A binder for this homeobox domain-containing protein from Rotaria magnacalcarata faces a surface of mixed chemistry. Aromatic and aliphatic side chains lie among acids, bases and small polar groups, mostly on helices. Covering the greasy parts risks burying polar neighbours without a partner.

The target sequence was: MDYYYTSCEFFTQCATVTLRVYLEITNVEKKLTDEQVQYLHEYYTMNQIPEPIEIDAIAKHWNIDDFDLSNWFFSRYMIDRAVEQRRFEAKRIAA

The starting design, a 66-residue minibinder, was: MNKRVRRLKRRIRKFLKILRKEARMLSDFLERVAKNGSSVSPEVVEAVKVERDFTILEIEFLERMV

A model of the two together, with the target as the first chain:
Amino acid sequence: MDYYYTSCEFFTQCATVTLRVYLEITNVEKKLTDEQVQYLHEYYTMNQIPEPIEIDAIAKHWNIDDFDLSNWFFSRYMIDRAVEQRRFEAKRIAA
Amino acid sequence: MNKRVRRLKRRIRKFLKILRKEARMLSDFLERVAKNGSSVSPEVVEAVKVERDFTILEIEFLERMV
Repeated sequence: MDYYYTSCEFFTQCATVTLRVYLEITNVEKKLTDEQVQYLHEYYTMNQIPEPIEIDAIAKHWNIDDFDLSNWFFSRYMIDRAVEQRRFEAKRIAA
Repeated sequence: MNKRVRRLKRRIRKFLKILRKEARMLSDFLERVAKNGSSVSPEVVEAVKVERDFTILEIEFLERMV
């Protein structure tokens, strides 16, 4: 099996999944102010997998759909998982 | 239990039901290809595997929230 060809196909598939996740984040962020978006990114840095009660508290404070917030946190988490998987494959290929 | 939190968990469980159905459909497709072969290209089969794996990761994340 051509090592370079397989590597390119894998990275292309990872890029496609990452793009879908970025689009899902954008759909939620369209409903938020810039200050709210900045708060979510900072919140995620400190707590990547918030409990449902935490999501509810934020949604209540901002009067927004808590399911949208759960989708934002899921998608943000999946970005890190996709990036980590790409780094694993890059190391495996270079070894 | 907070009523809003209970409602959020219920919405997540409904979504999980959909995702589990999708994961089963993708797995069934992959099993048929492996058993019987297919006219579907290897690139499409690999894309379905990636989609199945992504769906499983989503399920695992959401199961931690309910």

Every structure and binding outcome here was computed, and none was measured. Each variant was built on, and compared with, the working design, meaning the best one so far. Replacements always refer to the binder.

## Variant 1: positions 8, 48 and 54

The starting design had no reliable predicted placement on the target, and so no contacts to describe. It received L8→Y in helix 1, plus V48→A and F54→Y in helix 2. All told, the variant was predicted to bind more strongly, and it became the working design.

Y8 lay against target P52, I55, D66, F67 and S70, hydrogen bonding to S70. Y54 rested on target R20, F74 and M78, while A48 made no lasting contact. Tyrosine's ring and hydroxyl plausibly suited these mixed patches, though no single replacement could be credited.

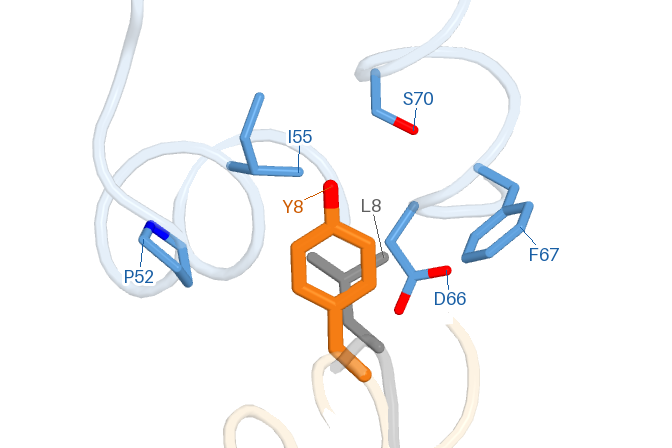
L8→Y beside target P52, I55, D66, F67 and S70, with the old side chain gray, the new one orange and target residues blue. These views use one predicted model apiece and draw its polar contacts as dashes; the discussion ignores those that don't recur across predictions.

## Variant 2: positions 46 and 58

E46→H and E58→N changed helix 2, where E46 sat near the like-charged target E9 and E58 leaned on target F74. Compared with the working design, the variant showed a large loss of predicted affinity.

The model could no longer place the binder with confidence. Shortening residue 58 may have cost its contact with F74, but the histidine could also have contributed.

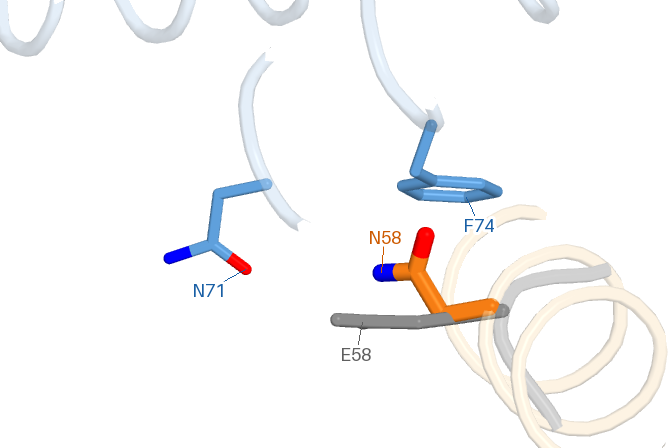
E58→N, overlaid on the earlier design's pose, with target N71 and F74.

## Variant 3: positions 9 and 58

K9→R altered a helix 1 residue touching target P52, while E58→A trimmed the side chain on target F74. The predicted binding outlook was strongly negative.

Again no reliable pose emerged. A shorter residue 58 was common to both variants, making it a suspect without isolating it.

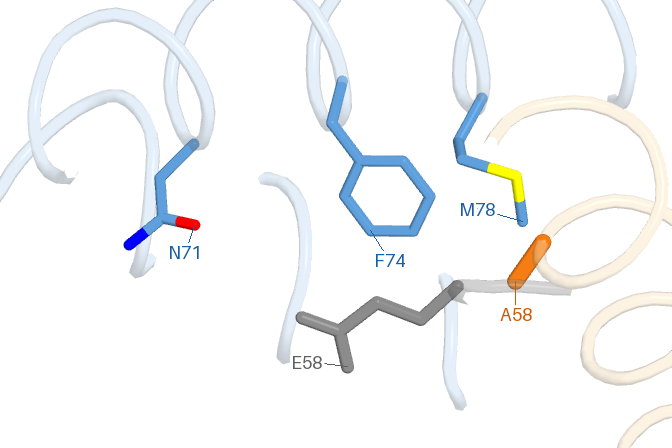
E58→A with target N71, F74 and M78.

## Variant 4: position 58

E58→R, made alone, reversed the charge of the residue on target F74. Predicted affinity came out higher, and the arginine was carried forward.

R58 kept the F74 contact, formed a salt bridge with target E24 and hydrogen bonded to target N71. Binder Y54 also gained a hydrogen bond to E24, and binder M65 met target S70. Arginine probably fitted because its long stem could cover the ring while its tip reached polar partners.

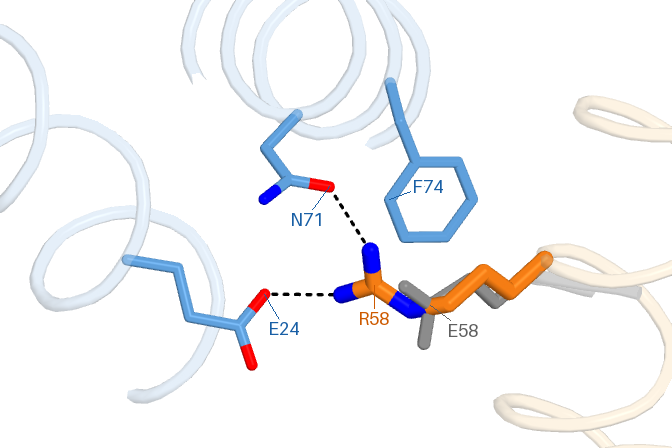
E58→R with target E24, N71 and F74.

## Variant 5: positions 58 and 61

R58→P removed that arginine, and F61→N replaced a helix 2 ring nestled among target I49, F73, F74 and Y77. Overall, this variant was expected to bind far more weakly.

No trustworthy pose remained. Proline tends to break helices, and asparagine is a poor substitute in an aromatic cluster, so either could have been responsible.

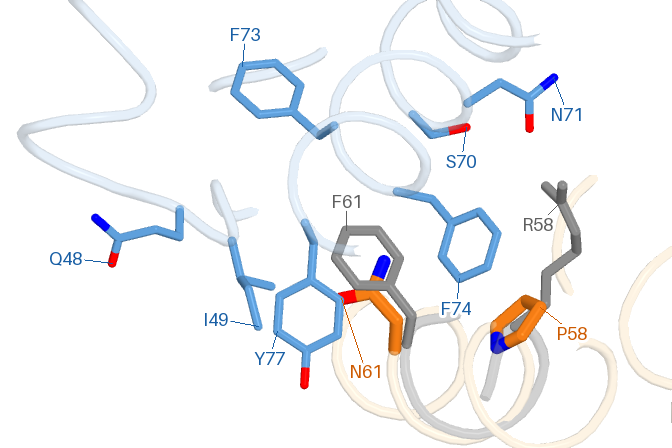
F61→N and R58→P, overlaid on the earlier design's pose, with target residues including I49, N71, F73, F74 and Y77.

## Variant 6: position 53

D53→N neutralised a helix 2 residue with no persistent target contact. Against the working design, predicted affinity was essentially unchanged, and D53 stayed.

N53 only grazed target Q13, suggesting that little depended on this side chain.

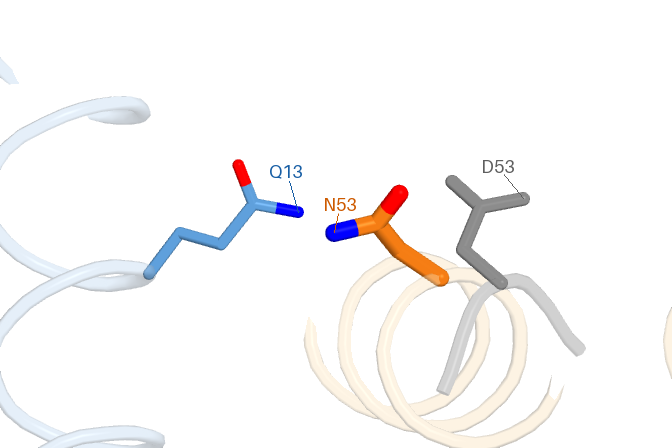
D53→N with target Q13.

## Variant 7: position 58

R58→Y put a ring in place of the arginine that engaged target E24, N71 and F74. The computed outlook for binding was negative, so R58 remained.

Y58 preserved the N71 hydrogen bond and F74 contact, but not the salt bridge. Among other shifts, binder Y54 lost its hydrogen bond to E24 and binder F61 left target Y77. The stiffer, neutral side chain seemed to serve this neighbourhood less well.

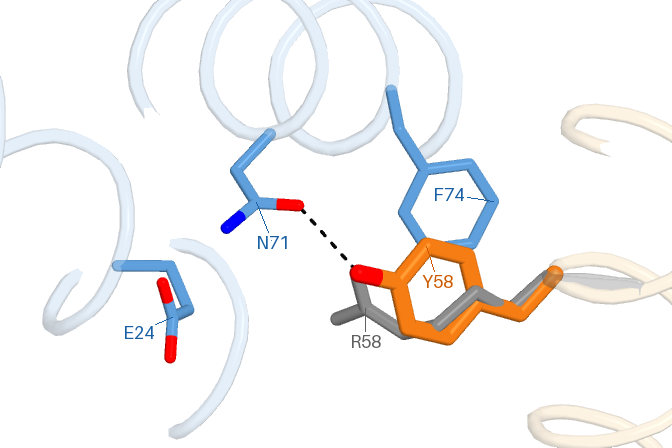
R58→Y with target E24, N71 and F74.

## Variant 8: positions 4, 57 and 65

R4→N, L57→N and M65→F came together. In helix 1, R4 had paired with target D56 beside K60. In helix 2, L57 had touched target M78 and R81, and M65 target I55 and S70. Predicted affinity fell far below that of the working design.

The binder's placement became uncertain. With separate parts of the interface disturbed at once, the cause could not be assigned.

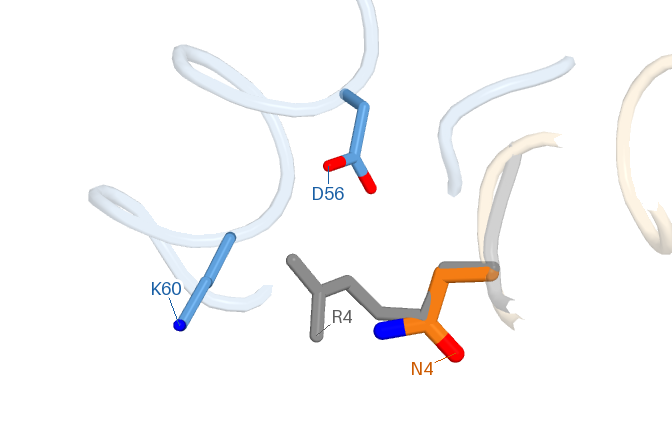
R4→N, overlaid on the earlier design's pose, with target D56 and K60.

## Variant 9: position 64

R64→M changed a helix 2 residue resting on target I49. On balance, the variant was predicted to bind no differently, and it was not kept.

M64 touched I49 too, although binder L57 slipped off target R81. A long stem apparently sufficed here, with or without charge.

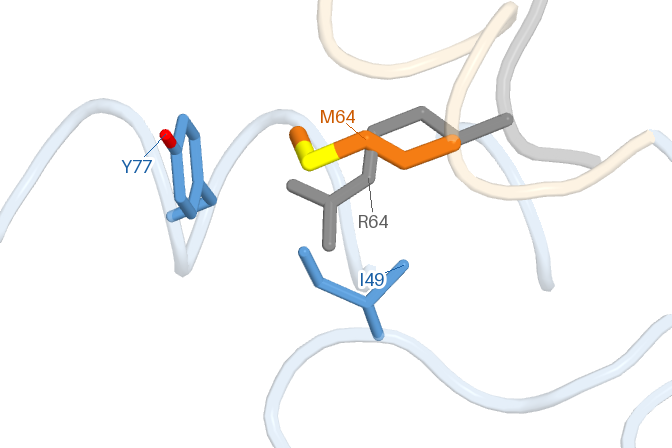
R64→M with target I49 and Y77.

## Variant 10: positions 54 and 65

Y54→H was paired with M65→W. Y54 had spanned target R20, E24, F74 and M78, and M65 had lain on target I55 and S70. The modelled binder lost affinity relative to the working design.

H54 retained only R20 and F74, giving up the E24 hydrogen bond. W65 added target I49, P52 and a hydrogen bond to the P50 backbone, but binder F61 lost I49. Histidine may have been too short, or tryptophan may have crowded its neighbour.

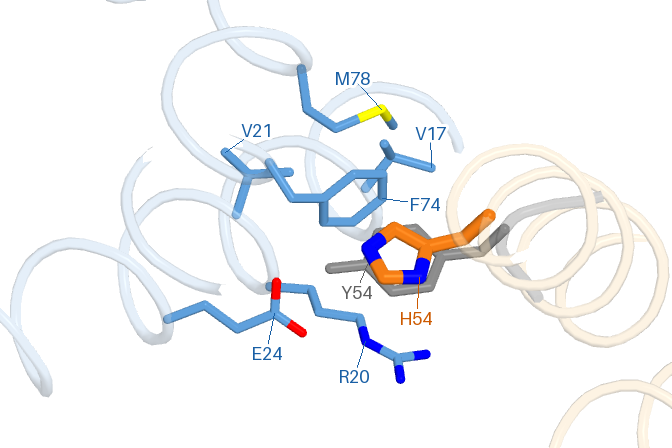
Y54→H with target V17, R20, V21, E24, F74 and M78.

## Variant 11: position 46

E46→A removed a glutamate that now touched and hydrogen bonded to target Q13. The predicted outlook was neutral, and E46 stayed.

A46 hardly reached Q13, so that peripheral hydrogen bond was probably worth little.

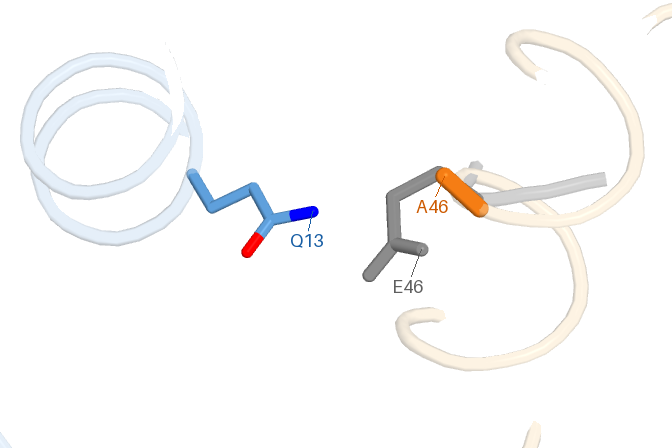
E46→A with target Q13.

## Variant 12: positions 46 and 58

E46→D shortened the partner of target Q13, while R58→L replaced the arginine serving target E24, N71 and F74. Computed affinity was much lower.

D46 made no stable contact, L58 kept only F74, and binder Y54 lost its hydrogen bond to E24. Since alanine had been tolerated at 46, leucine was the likelier cause, offering nothing to the polar groups around F74.

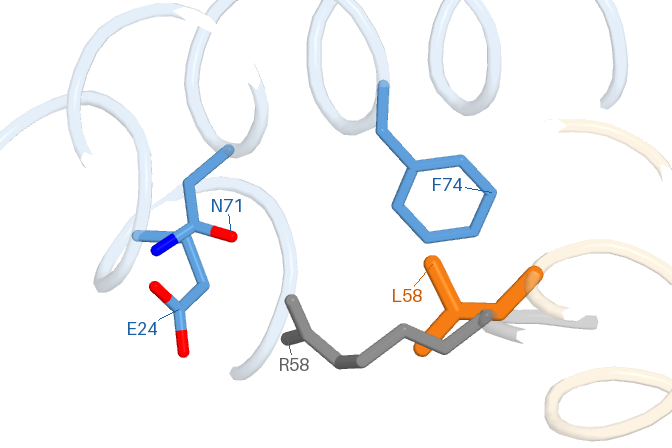
R58→L with target E24, N71 and F74.

## Variant 13: position 8

Y8→Q removed the ring lying across target P52, I55, D66 and S70. Altogether, the variant was predicted to bind much more weakly.

Q8 touched D66 and hydrogen bonded to S70 but left P52 and I55. Binder N2 and V5 lost contacts too, though binder R4 gained a salt bridge to D66. Polar bonds apparently could not replace the ring's broad nonpolar face.

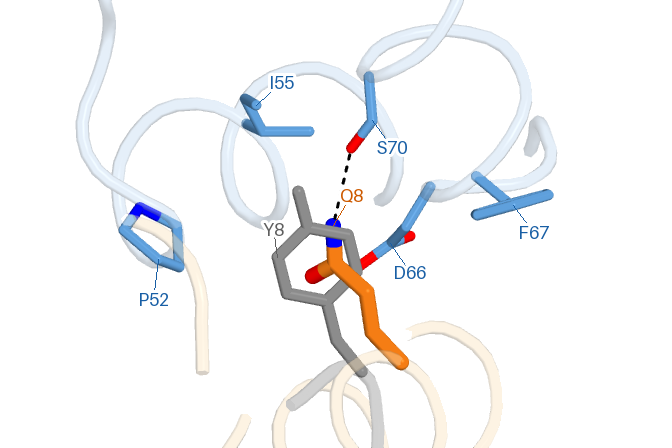
Y8→Q with target P52, I55, D66, F67 and S70.

## Variant 14: positions 15, 41 and 57

F15→H, S41→P and L57→T were combined. F15, in helix 1, had touched target F67, and L57 target M78 and R81, while S41 sat in a loop without lasting contact. Next to the working design, the variant showed a drop in predicted affinity and was set aside.

H15 and T57 kept those partners, and P41 engaged nothing. T57 added a hydrogen bond to R81, and binder D53 a salt bridge to it. These contacts did not explain the decline.

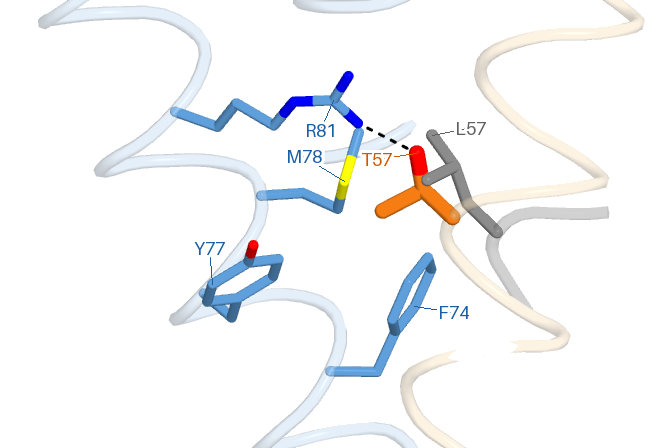
L57→T with target F74, Y77, M78 and R81.

## Variant 15: position 62

L62→F enlarged a helix 2 residue that had no consistent contact with the target. The predicted outlook was positive, and this became the working design.

F62 settled against target S70, N71 and F74. The larger ring probably filled space that leucine had left open, outweighing binder R58's approach to the like-charged target R20 and binder L57's loss of target R81.

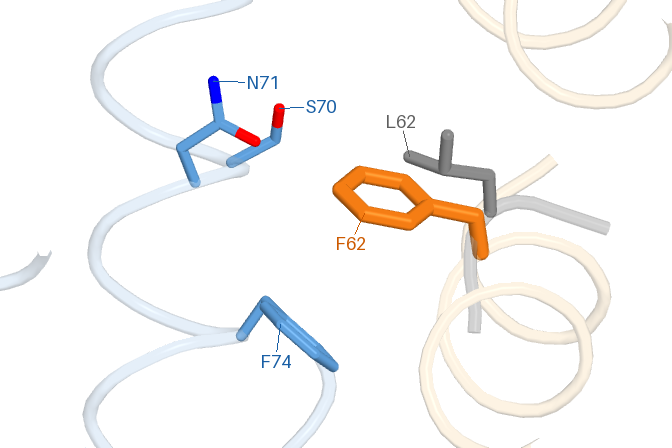
L62→F with target S70, N71 and F74.

## Variant 16: position 4

R4→Y replaced the arginine that lay against target D56 and K60 and formed a salt bridge with D56. Predicted affinity was far lower.

Y4 merely brushed both residues, and binder N2 lost its hydrogen bond to D56. The charge pair seemed to anchor this end of helix 1, despite possible repulsion from K60.

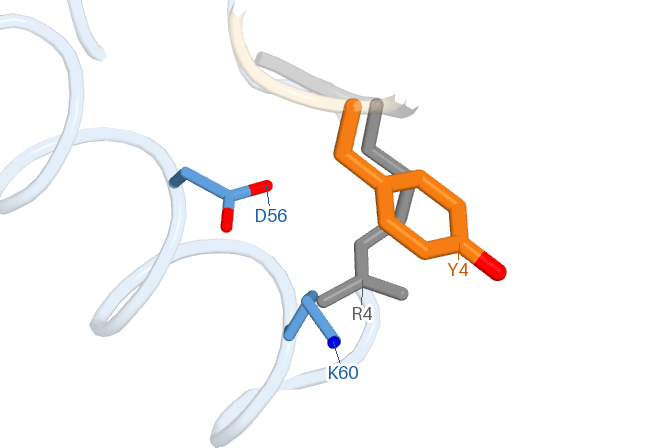
R4→Y with target D56 and K60.

## Variant 17: positions 15 and 57

F15→H and L57→T returned, changing the residues on target F67 and M78 respectively. Taken together, they were predicted to strengthen binding, and both were carried forward.

H15 stayed on F67, T57 touched M78 and target R81, and binder D53 paired with R81, while binder R58 lost its salt bridge to target E24. The smaller threonine may have given R81 room. Variant 14 had included P41 and lacked F62, so either difference could explain its opposite result.

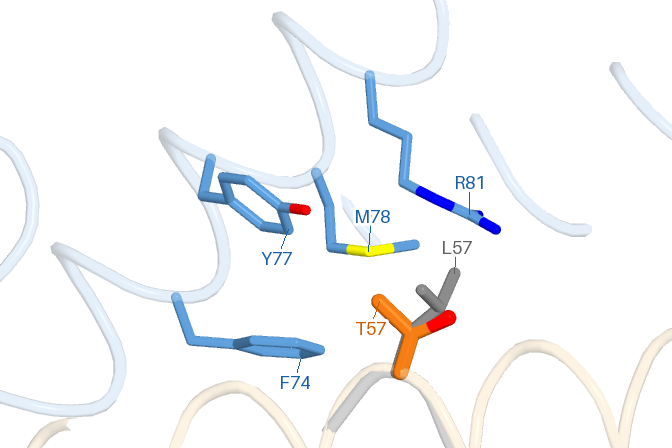
L57→T with target F74, Y77, M78 and R81.

## Variant 18: position 46

E46→A was tried again, with the glutamate now only skimming target Q13. Modelled affinity showed no real change from the working design, which kept E46.

A46 faintly touched target E9 and Q13, as befitted a position at the rim.

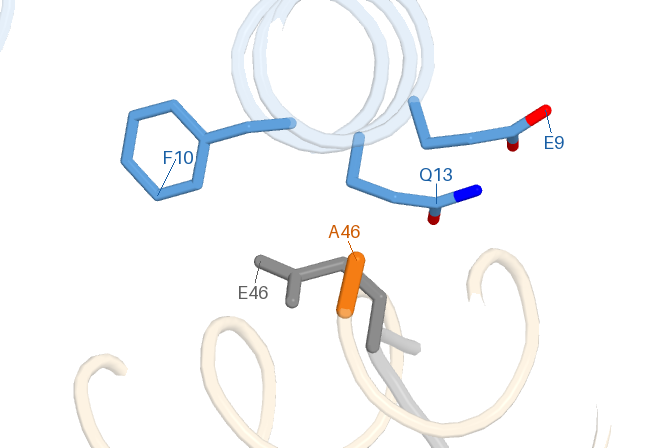
E46→A with target E9, F10 and Q13.

## Variant 19: position 53

D53→N was also repeated, now that D53 had a salt bridge with target R81. The predicted outlook was neutral, and D53 was retained.

N53 made no enduring contact. The salt bridge therefore looked dispensable, and was unlikely to explain the gain in variant 17.

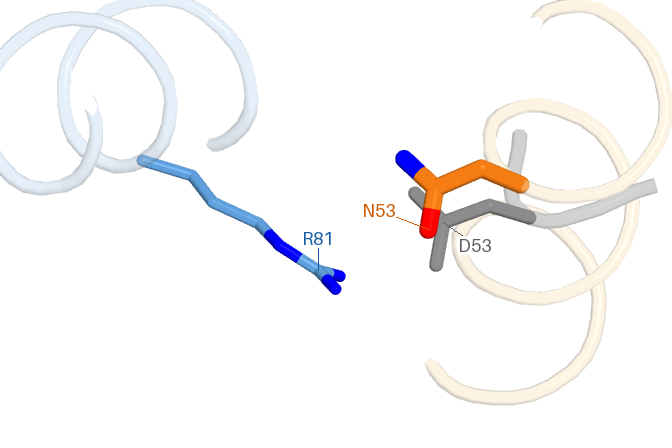
D53→N with target R81.

## What the predictions favor

The best design was variant 17, carrying L8→Y, F15→H, V48→A, F54→Y, L57→T, E58→R and L62→F. It had a confidently modelled interface and was predicted to bind far better than the start.

Its sequence was: MNKRVRRYKRRIRKHLKILRKEARMLSDFLERVAKNGSSVSPEVVEAAKVERDYTITRIEFFERMV

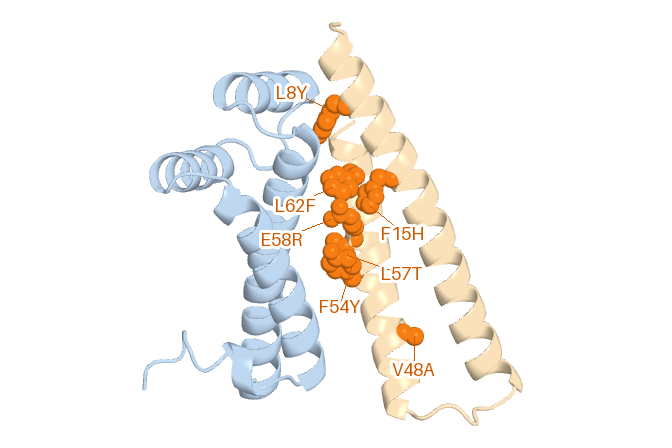
The final complex, with the target pale blue, the binder pale orange and side chains that differ from the start as orange spheres.

On binder helix 1, the predictions favored arginine at 4 for target D56 and a broad ring at 8 over target P52 and I55, each supported by a single replacement. Binder R11 also paired with target D65 and D66, though it was never varied.

On helix 2, they favored surrounding target F74. Phenylalanine at 62 added coverage, and arginine at 58 combined a long stem with a charged, hydrogen-bonding tip. Binder Y54, F61 and M65 extended this surface, while H15 and T57 helped as a pair, but none of these was tested alone. Positions 46, 53 and 64 tolerated losing their charge.

The predictions argued against removing the charge at 4 or the ring at 8, and against short or purely greasy residues at 58, although those always came with other replacements. They favored nonpolar coverage with well-placed polar ends, and gave little reward for polar bonds at the rim.